# Designing a minibinder for a Macrostomum lignano CID protein

The target is a CID domain-containing protein from the flatworm Macrostomum lignano, and the sequence used here may represent just one domain of it. The binding site is mostly helical, with a few loop residues, and mixes acidic, polar and nonpolar side chains.

Target sequence: MLASQGIEKEQNSAVSVDELLVDFEKTLIDTLKAPEKNVIGNLTGMVDGYLSRKDSAAICPRICKIIERRLNEVQVNRKLAHLYLMDSIVKNFKTSQYPKLFGANLVQNFANVFRKGDEKMRKKLFELRKTWPEHFSQSVLHSLDLAVREIDPAWPILAPQPPEQQQQQNGSNVVGVARKRCHSPDSPDSTTSQQQQQQHGLGESSSRKRMSVANPQAAASGGGD

The binder is a helical miniprotein of 86 residues that faces the site with its second and third helices.

Starting binder sequence: MREEFREELDKAEEKYESLLELIARDPESGDNADFLFDISKLFRQLQRMAANGESGSESEFRRLLFRLESQLNFYLRKFRDRLRDR

Modelled complex:
């Protein structure tokens, strides 16, 4: 008989991985609608339970994928709560796979939420970002700041440049590096999109003087770090 | 397997009482009521399942018990860490 080891696994795992993932996803969908501390805490506690299992290495990537997929699918007014859930998991499980797993798509995920958010949400995203230096690498956070800056030039570069990148602050912006930015996901057609949006009545298209509004951040340029 | 279920619930109840003691020692526990309410709902559901014997499969009971224990362990660790860091 070849099946003796398979039988023992089923006795120890009364709850299969697939059942746990269905349970997590259903709970996430049913409960996480606003950034409520108890809901985020309860979901984080479920993840803690999964980390205690012998098969946790196979579960972590799937939990991350579920959360990232929901983040993408939900309405914009619910996206911040999903970032707060990610934040809770990363901060509570610093030595787990989760910082690396969530960090892999952080720049894209954060920038997508920022792009779709209004000014109120963008302020909350800024406050959230400020808490991340101890949780994500300086390189990831610098790339995140650059990606958000492509959307709103008023966004400050919060993560210090790595030592080898200090030369950029000499004002000699590397045009060759800007050539890599020609791959910008927005593309130069953004101005063409604005012409299409003229009938949308989004009004503040004339307020594209965001860089002049950068005065508040520039006022902090007094270098009092 | 009702007897096993009751013993496992008794162990979980001991963890819950330990959690309440930790919360009582933490002066910054003002927002604790909501998660305690959620935990108590899980306890009531599991108690009904253990008493009823037909309120779901054994698999469903073990899934909910796993969730309850996961919540208790998470909050126990969280409050132990907060008290240690003071």
């Amino acid at each position: 008989m070849l099946a003796s080891q398979g039988i023992e696994k089923e006795q120890n795992s009364a709850v299969s991985v697939d059942e746990l993932l269905v349970d997590f996803e259903k709970t996430l969908i049913d409960t996480l609608k606003a950034p409520e501390k108890n809901v985020i805490g309860n979901l984080t506690g479920m993840v803690d339970g999964y980390l205690s299992r012998k098969d946790s290495a196979a579960i972590c990537p799937r939990i991350c994928k579920i959360i990232e997929r929901r983040l993408n699918e939900v309405q914009v007014n619910r996206k911040l709560a999903h970032l707060y859930l990610m934040d809770s998991i990363v901060k509570n499980f610093k030595t787990s796979q989760y910082p690396k797993l969530f960090g892999a798509n952080l720049v894209q995920n954060f920038a997508n939420v920022f792009r779709k958010g209004d000014e109120k949400m963008r302020k909350k995203l800024f406050e959230l970002r400020k808490t991340w230096p101890e949780h994500f690498s300086q390189s990831v956070l610098h790339s995140l700041d650059l990606a958000v800056r492509e959307i709103d030039p008023a966004w400050p570069i919060l993560a210090p440049q790595p030592p080898e990148q200090q030369q950029q602050q000499n004002g000699s912006n590397v045009v060759g590096v800007a050539r890599k930015r020609c791959h910008s996901p927005d593309s130069p057609d953004s101005t063409t999109s604005q012409q299409q949006q003229q009938q949308h009545g989004l009004g503040e298209s004339s307020s594209r003087k965001r860089m002049s509004v950068a005065n508040p951040q520039a006022a902090a340029s007094g270098g009092g770090d | 397997m009702r007897e096993e279920f009751r013993e496992e619930l008794d162990k979980a109840e001991e963890k819950y009482e330990s959690l309440l003691e930790l919360i009582a020692r933490d002066p910054e526990s003002g927002d604790n009521a909501d998660f305690l309410f959620d935990i108590s709902k899980l306890f009531r559901q599991l108690q009904r399942m253990a008493a009823n014997g037909e309120s779901g499969s054994e698999s469903e009971f073990r899934r909910l018990l796993f969730r309850l224990e996961s919540q208790l362990n998470f909050y126990l660790r969280k409050f132990r860490d907060r008290l240690r860091d003071r």

Every structure and every effect on binding described here comes from computation rather than from measurement. Each mutant is made from the best design so far, called the working design, and is compared with it.

## The contact face of helices 2 and 3

What happens when the binder takes D34->N in helix 2 together with R63->N in helix 3? The mutant ranks far lower, and the starting sequence remains the working design. Binder N34 rests against target N38 just as the aspartate does. Binder R63, however, lies against target D23 and forms a salt bridge with it, whereas the short, neutral asparagine only grazes target V15, L20 and D23. The binder also shifts, and its Q71 loses contact with target G45. The visible damage centres on position 63, although the paired mutations cannot be judged separately.

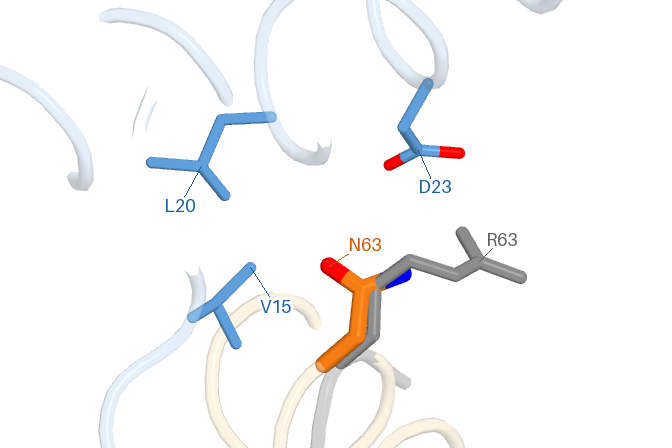
Binder R63->N is shown with the old side chain in gray, the new one in orange, and target V15, L20 and D23 in blue. These views use one predicted model apiece and draw its polar contacts as dashes; a bond that most other predictions lack is treated as absent in the text.

Can leucine stand in for tyrosine in helix 3, as Y75->L? Predicted binding is much weaker, so the tyrosine stays. Binder Y75 makes a hydrogen bond to target N42, while leucine finds no lasting partner. The binder moves and brings its F35 against target G41, without making up the loss. This position probably needs the reach and polar tip of tyrosine, both of which leucine lacks.

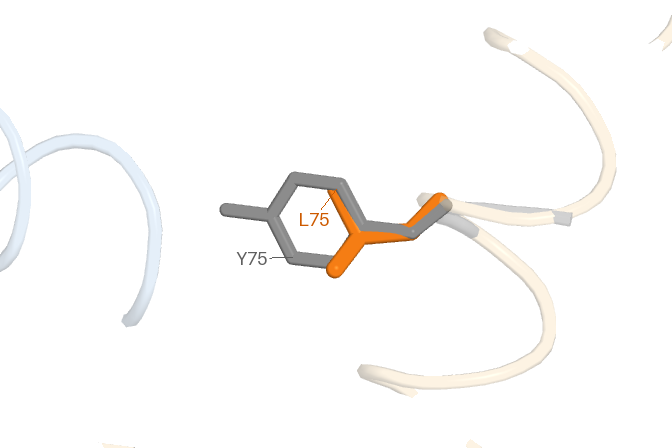
Binder Y75->L is shown with the old binder overlaid on the new pose and no target residue near enough to draw.

How does the binder respond to trimming a helix 3 ring with F66->A? It ranks far lower, and the mutation is dropped. Binder F66 nestles among target L20, G49, Y50 and R53, and with alanine the binder can no longer be placed reliably. The likely reason is that a methyl group cannot cover the surface offered by these side chains and the exposed glycine backbone.

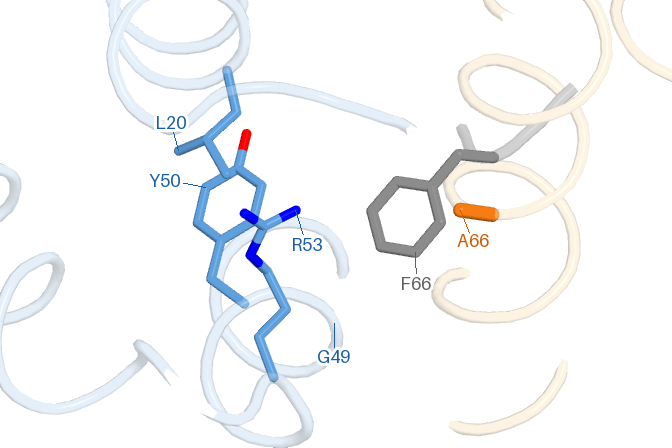
Binder F66->A appears with target L20, G49, Y50 and R53.

## Helix 3 and the target's acidic residues

What does an added positive charge in helix 3, S59->R, do? Predicted binding is essentially unchanged, and the working design keeps its serine. Binder S59 hardly reaches target E19, whereas arginine lies along it and forms a salt bridge. Meanwhile the binder shifts and its Q71 comes away from target G45. The gain and loss may cancel, or the new charge pair may simply be worth little.

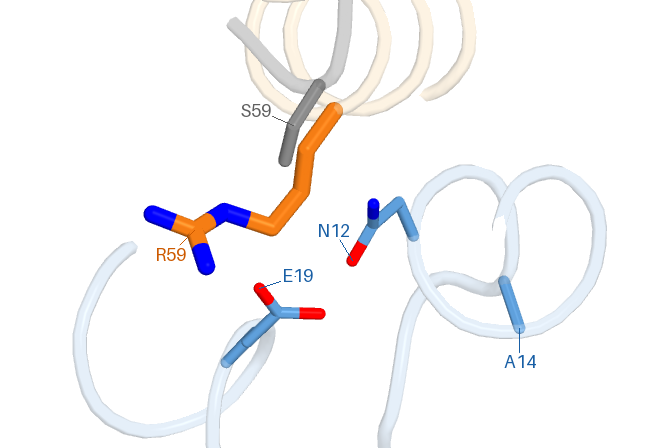
Binder S59->R appears with target N12, A14 and E19.

Farther along the same helix, what comes of R77->Y? This mutation is expected to hurt badly and is set aside. Binder R77 forms a salt bridge with target D48, and the tyrosine mutant has no dependable bound arrangement. A neutral ring cannot replace that charge pairing, which suggests that the positive charge helps hold this part of the helix in place.

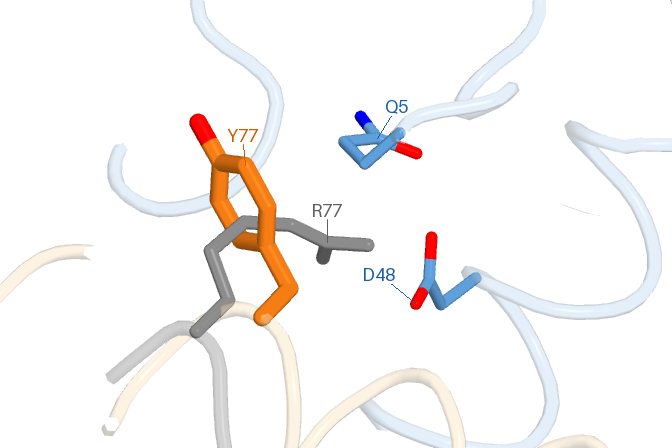
Binder R77->Y is drawn beside target Q5 and D48.

Suppose the helix 3 neighbours change together, as F66->K and R67->E: how does the mutant fare? It ranks far lower, and neither mutation is kept. In the working design, F66 covers the patch around target L20 and Y50, while R67 pairs with target D23, hydrogen-bonds to T27 and leans on M46. The mutant's position on the target is too uncertain to read contacts from. Lysine brings charge to a largely nonpolar patch and glutamate would face an acid, so either or both could be responsible.

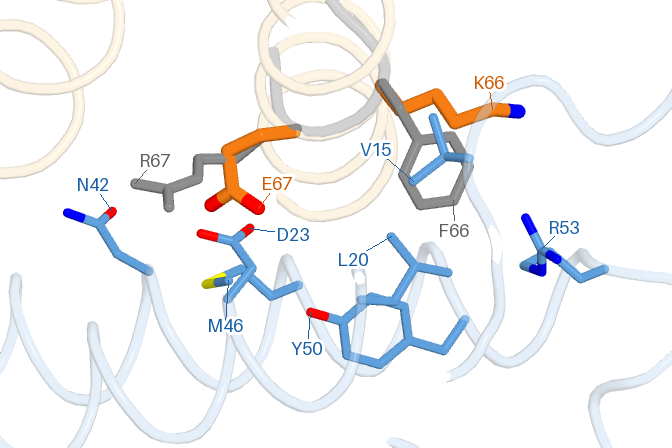
Binder F66->K and R67->E are overlaid on the earlier pose, with target residues including L20, D23, M46 and Y50.

What about S59->W with R77->D, toward opposite ends of helix 3? Predicted binding is far weaker, leaving the working design as it is. The mutations replace a serine that only brushes target E19 and an arginine paired with target D48, and no trustworthy placement emerges. Aspartate would plausibly repel D48, in keeping with a need for positive charge at binder position 77, but the bulky tryptophan may contribute too.

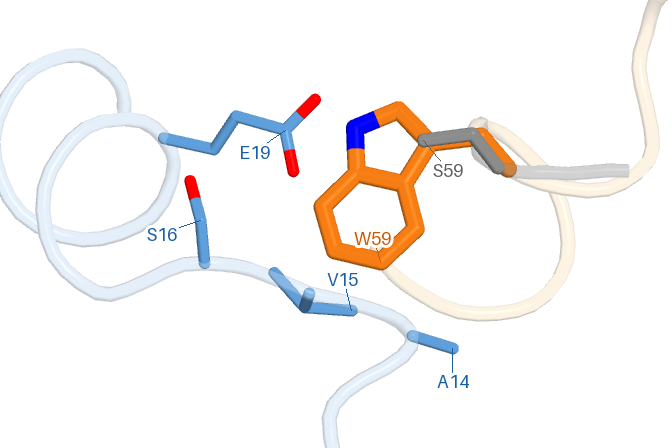
Binder S59->W is overlaid on the earlier pose beside target A14, V15, S16 and E19.

What if S59->R comes with L20->S in the binder's first helix? This mutant ranks higher and becomes the working design, carrying both mutations forward. Binder R59 again lies against target E19 and forms the salt bridge that serine cannot. Binder position 20 has no steady contact as either leucine or serine, yet the binder resettles, bringing its Q71 onto target M46 and its Y75 onto target G41. Since S59->R alone makes no clear difference, L20->S appears to matter, perhaps by altering how the helices sit together. Whether it would help without R59 is unknown.

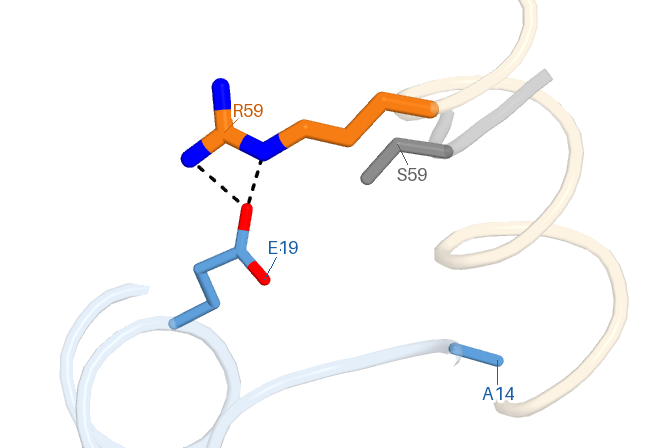
Binder S59->R is shown next to target A14 and E19.

How does the new working design take R67->E by itself? The mutation is expected to hurt severely, so R67 is retained. The arginine's links to target D23, T27 and M46 give way to a complex with no reliable arrangement. This charge reversal is thus damaging even with binder F66 intact, probably because it turns attraction to D23 into repulsion.

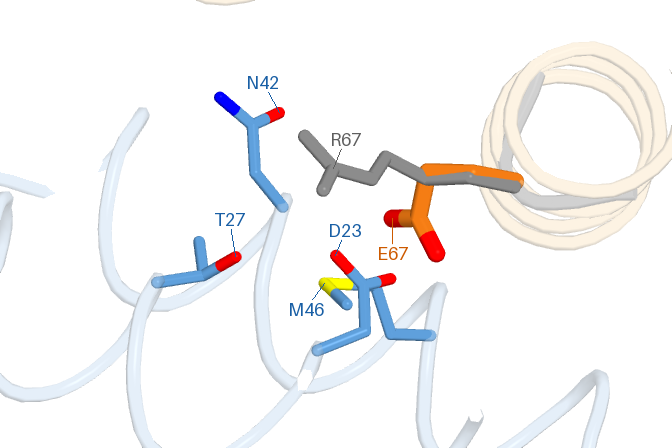
Binder R67->E is overlaid on the earlier pose with target D23, T27, N42 and M46.

And what of replacing another helix 3 arginine, through R62->L? The ranking stays about level, and the mutation is not adopted. Binder R62 only skims target A14 and V15, and leucine makes no persistent contact. With no acidic partner on the target, this arginine seems to contribute little.

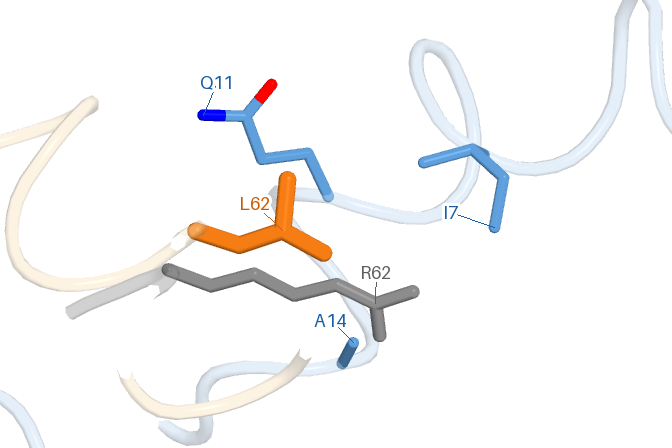
Binder R62->L appears with target I7, Q11 and A14.

## Around target N42 and D23

Does lengthening an acid in helix 2, D38->E, make a difference? Predicted binding is weaker, and aspartate stays. Binder D38 hydrogen-bonds to target N38 and N42, whereas glutamate makes only glancing contact with N42. The charge is the same, so geometry is the likely explanation: the extra methylene carries the carboxylate away from where the asparagines can meet it.

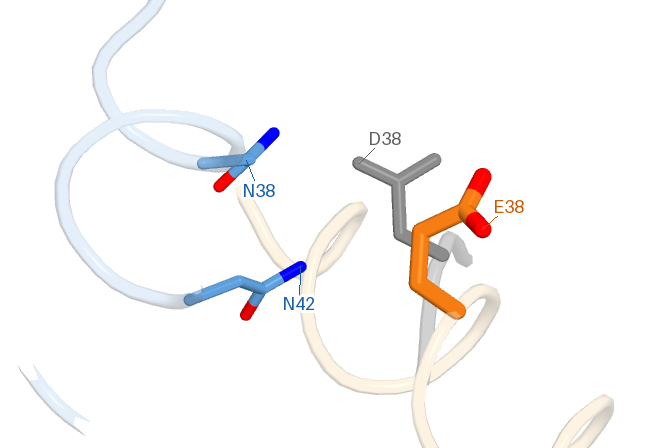
Binder D38->E is drawn with target N38 and N42.

What follows from placing a small, branched side chain in helix 3 with R63->V? Predicted binding is stronger, and V63 joins the working design. The salt bridge to target D23 disappears, as does the contact between binder Q71 and target G45, but valine fits against both target E19 and D23. Binder R59 and R67 already pair with those acids, so compact packing may be more useful here than another charge. This also recasts the D34->N and R63->N mutant: its lost salt bridge is unlikely to be the whole explanation, and poor packing by N63 or the change at position 34 may matter.

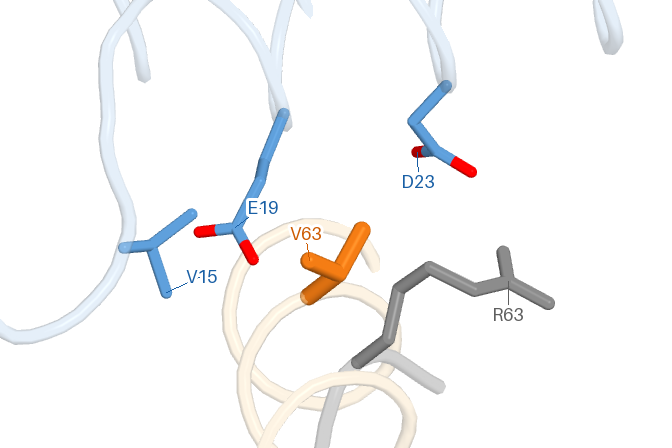
Binder R63->V appears beside target V15, E19 and D23.

Where does a mutant with Q47->E in helix 2 and Q71->M in helix 3 land? It ranks about the same, and neither mutation is carried forward. Binder position 47 has no stable target contact in either form. Binder Q71 hydrogen-bonds to the backbone of target N42 and rests against N42 and M46, while methionine, in a shifted pose, keeps only the packing against N42. The contacts do not explain why those losses go unpenalized.

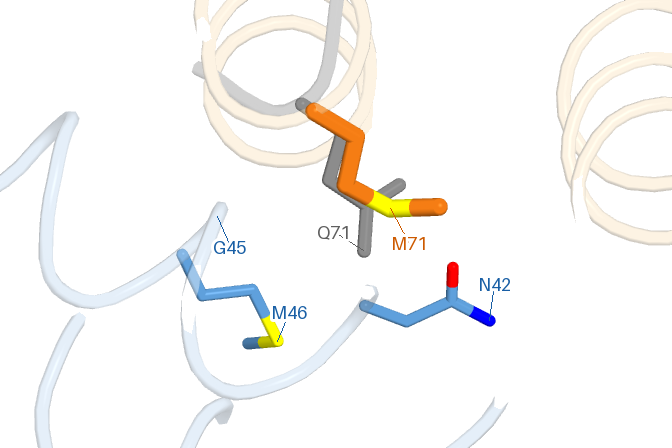
Binder Q71->M is shown with target N42, G45 and M46.

Would an aromatic side chain serve in helix 3, as R67->Y? The mutant ranks far lower and is discarded. Tyrosine preserves the arginine's contact with target M46 but loses the salt bridge to D23. Other contacts go as well: binder D34 leaves target N38, binder D38 loses its hydrogen bond to target N42, and binder V63 parts from target E19. Taken with R67->E, this suggests that the position needs its positive charge and that packing alone is insufficient.

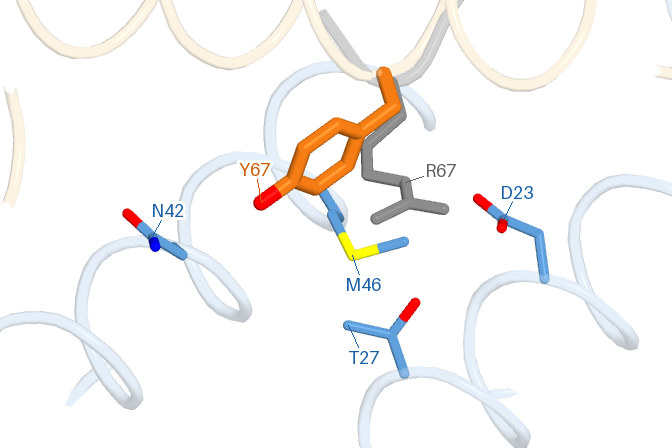
Binder R67->Y is drawn among target D23, T27, N42 and M46.

## Binder position 71 and the surfaces outside the site

What does the helix 2 mutation Q47->E do alone? Predicted binding hardly changes, so Q47 remains. Neither glutamine nor glutamate engages the target steadily, which probably explains why the added negative charge is tolerated despite the acidic site.

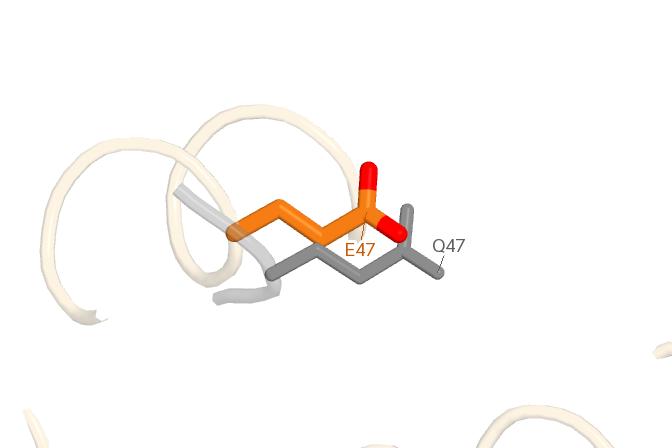
Binder Q47->E is shown with no target residue close enough to draw.

And how does Q71->M in helix 3 fare alone? It ranks level with the working design, which keeps glutamine. The binder again shifts, giving up the hydrogen bond to the backbone of target N42 and the contact with M46 while still resting on N42. As each mutation is neutral separately, the earlier pair does not seem to hide a gain cancelling a loss. The hydrogen bond appears dispensable, at least when a similarly sized side chain fills the space.

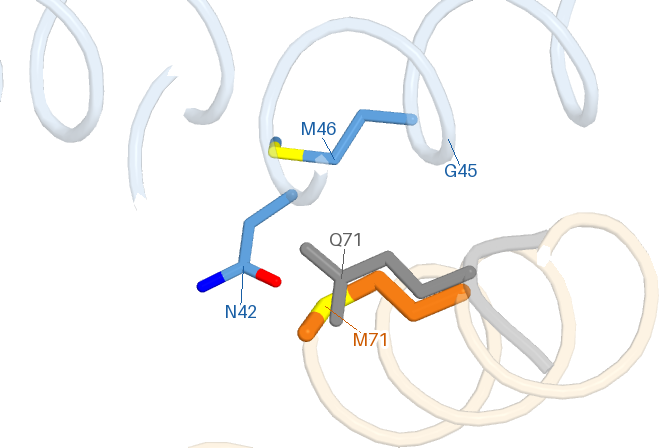
Binder Q71->M appears beside target N42, G45 and M46.

Is there any effect from A51->E in helix 2? It is expected neither to help nor to hurt, and is left out. The binder's pose moves, but neither alanine nor glutamate holds a contact with the target, so the new charge presumably has little to act on.

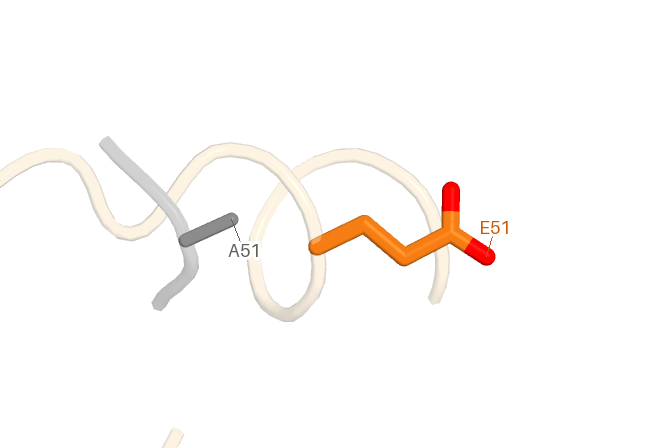
Binder A51->E is shown without target residues, as none lies near enough.

What happens with A24->S in helix 1? Predicted binding is much the same, and the working design is unchanged. Binder position 24 makes no sustained target contact before or after, and the added hydroxyl seems to have no bearing on the interface.

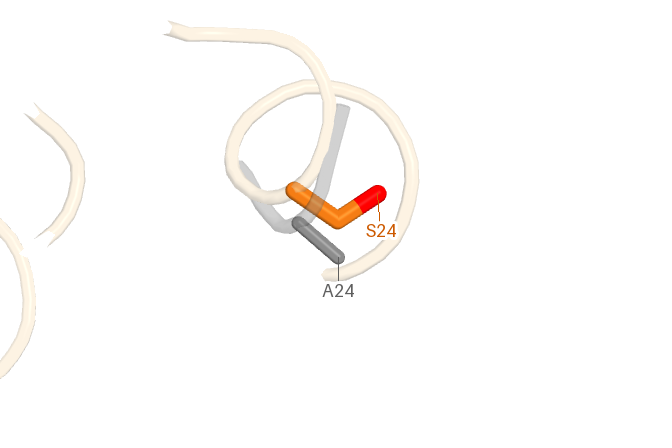
Binder A24->S is shown with no target residue within drawing range.

## The interface as a whole

The best design overall carries L20->S, S59->R and R63->V. It ranks far higher than the starting design, and its interface is predicted with confidence.

Final binder sequence: MREEFREELDKAEEKYESLSELIARDPESGDNADFLFDISKLFRQLQRMAANGESGSEREFRVLLFRLESQLNFYLRKFRDRLRDR

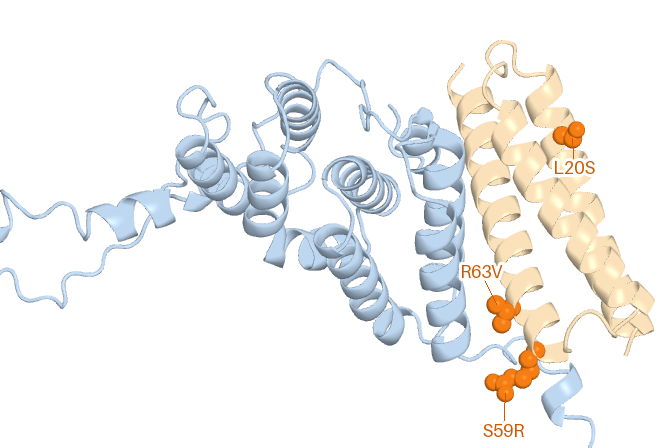
The whole final complex is shown with the target in pale blue, the binder in pale orange, and side chains that differ from the start as orange spheres.

The predictions favor a binder whose third helix combines aromatic packing with well-placed positive charges. Binder F66 supplies a large nonpolar ring for target L20, G49, Y50 and R53, and binder Y75 lies over target G41 while hydrogen-bonding to N42. Binder R67 and R77 pair with target D23 and D48, respectively. On helix 2, the short acid D38 suits target N38 and N42. Binder F74 covers target T44, G45, D48 and N92, and binder D34 and F35 touch target N38, though their individual contributions are untested.

Near target E19 and D23, the predictions prefer a compact valine at binder position 63, and they favor arginine at 59 when it comes with serine at 20. The substitutions tried at binder positions 24, 47, 51, 62 and 71 make little predicted difference. The changes to avoid, by these predictions, are shrinking F66, trading Y75 for a shorter nonpolar residue, lengthening D38, and replacing R67 or R77 with an aromatic or acidic side chain.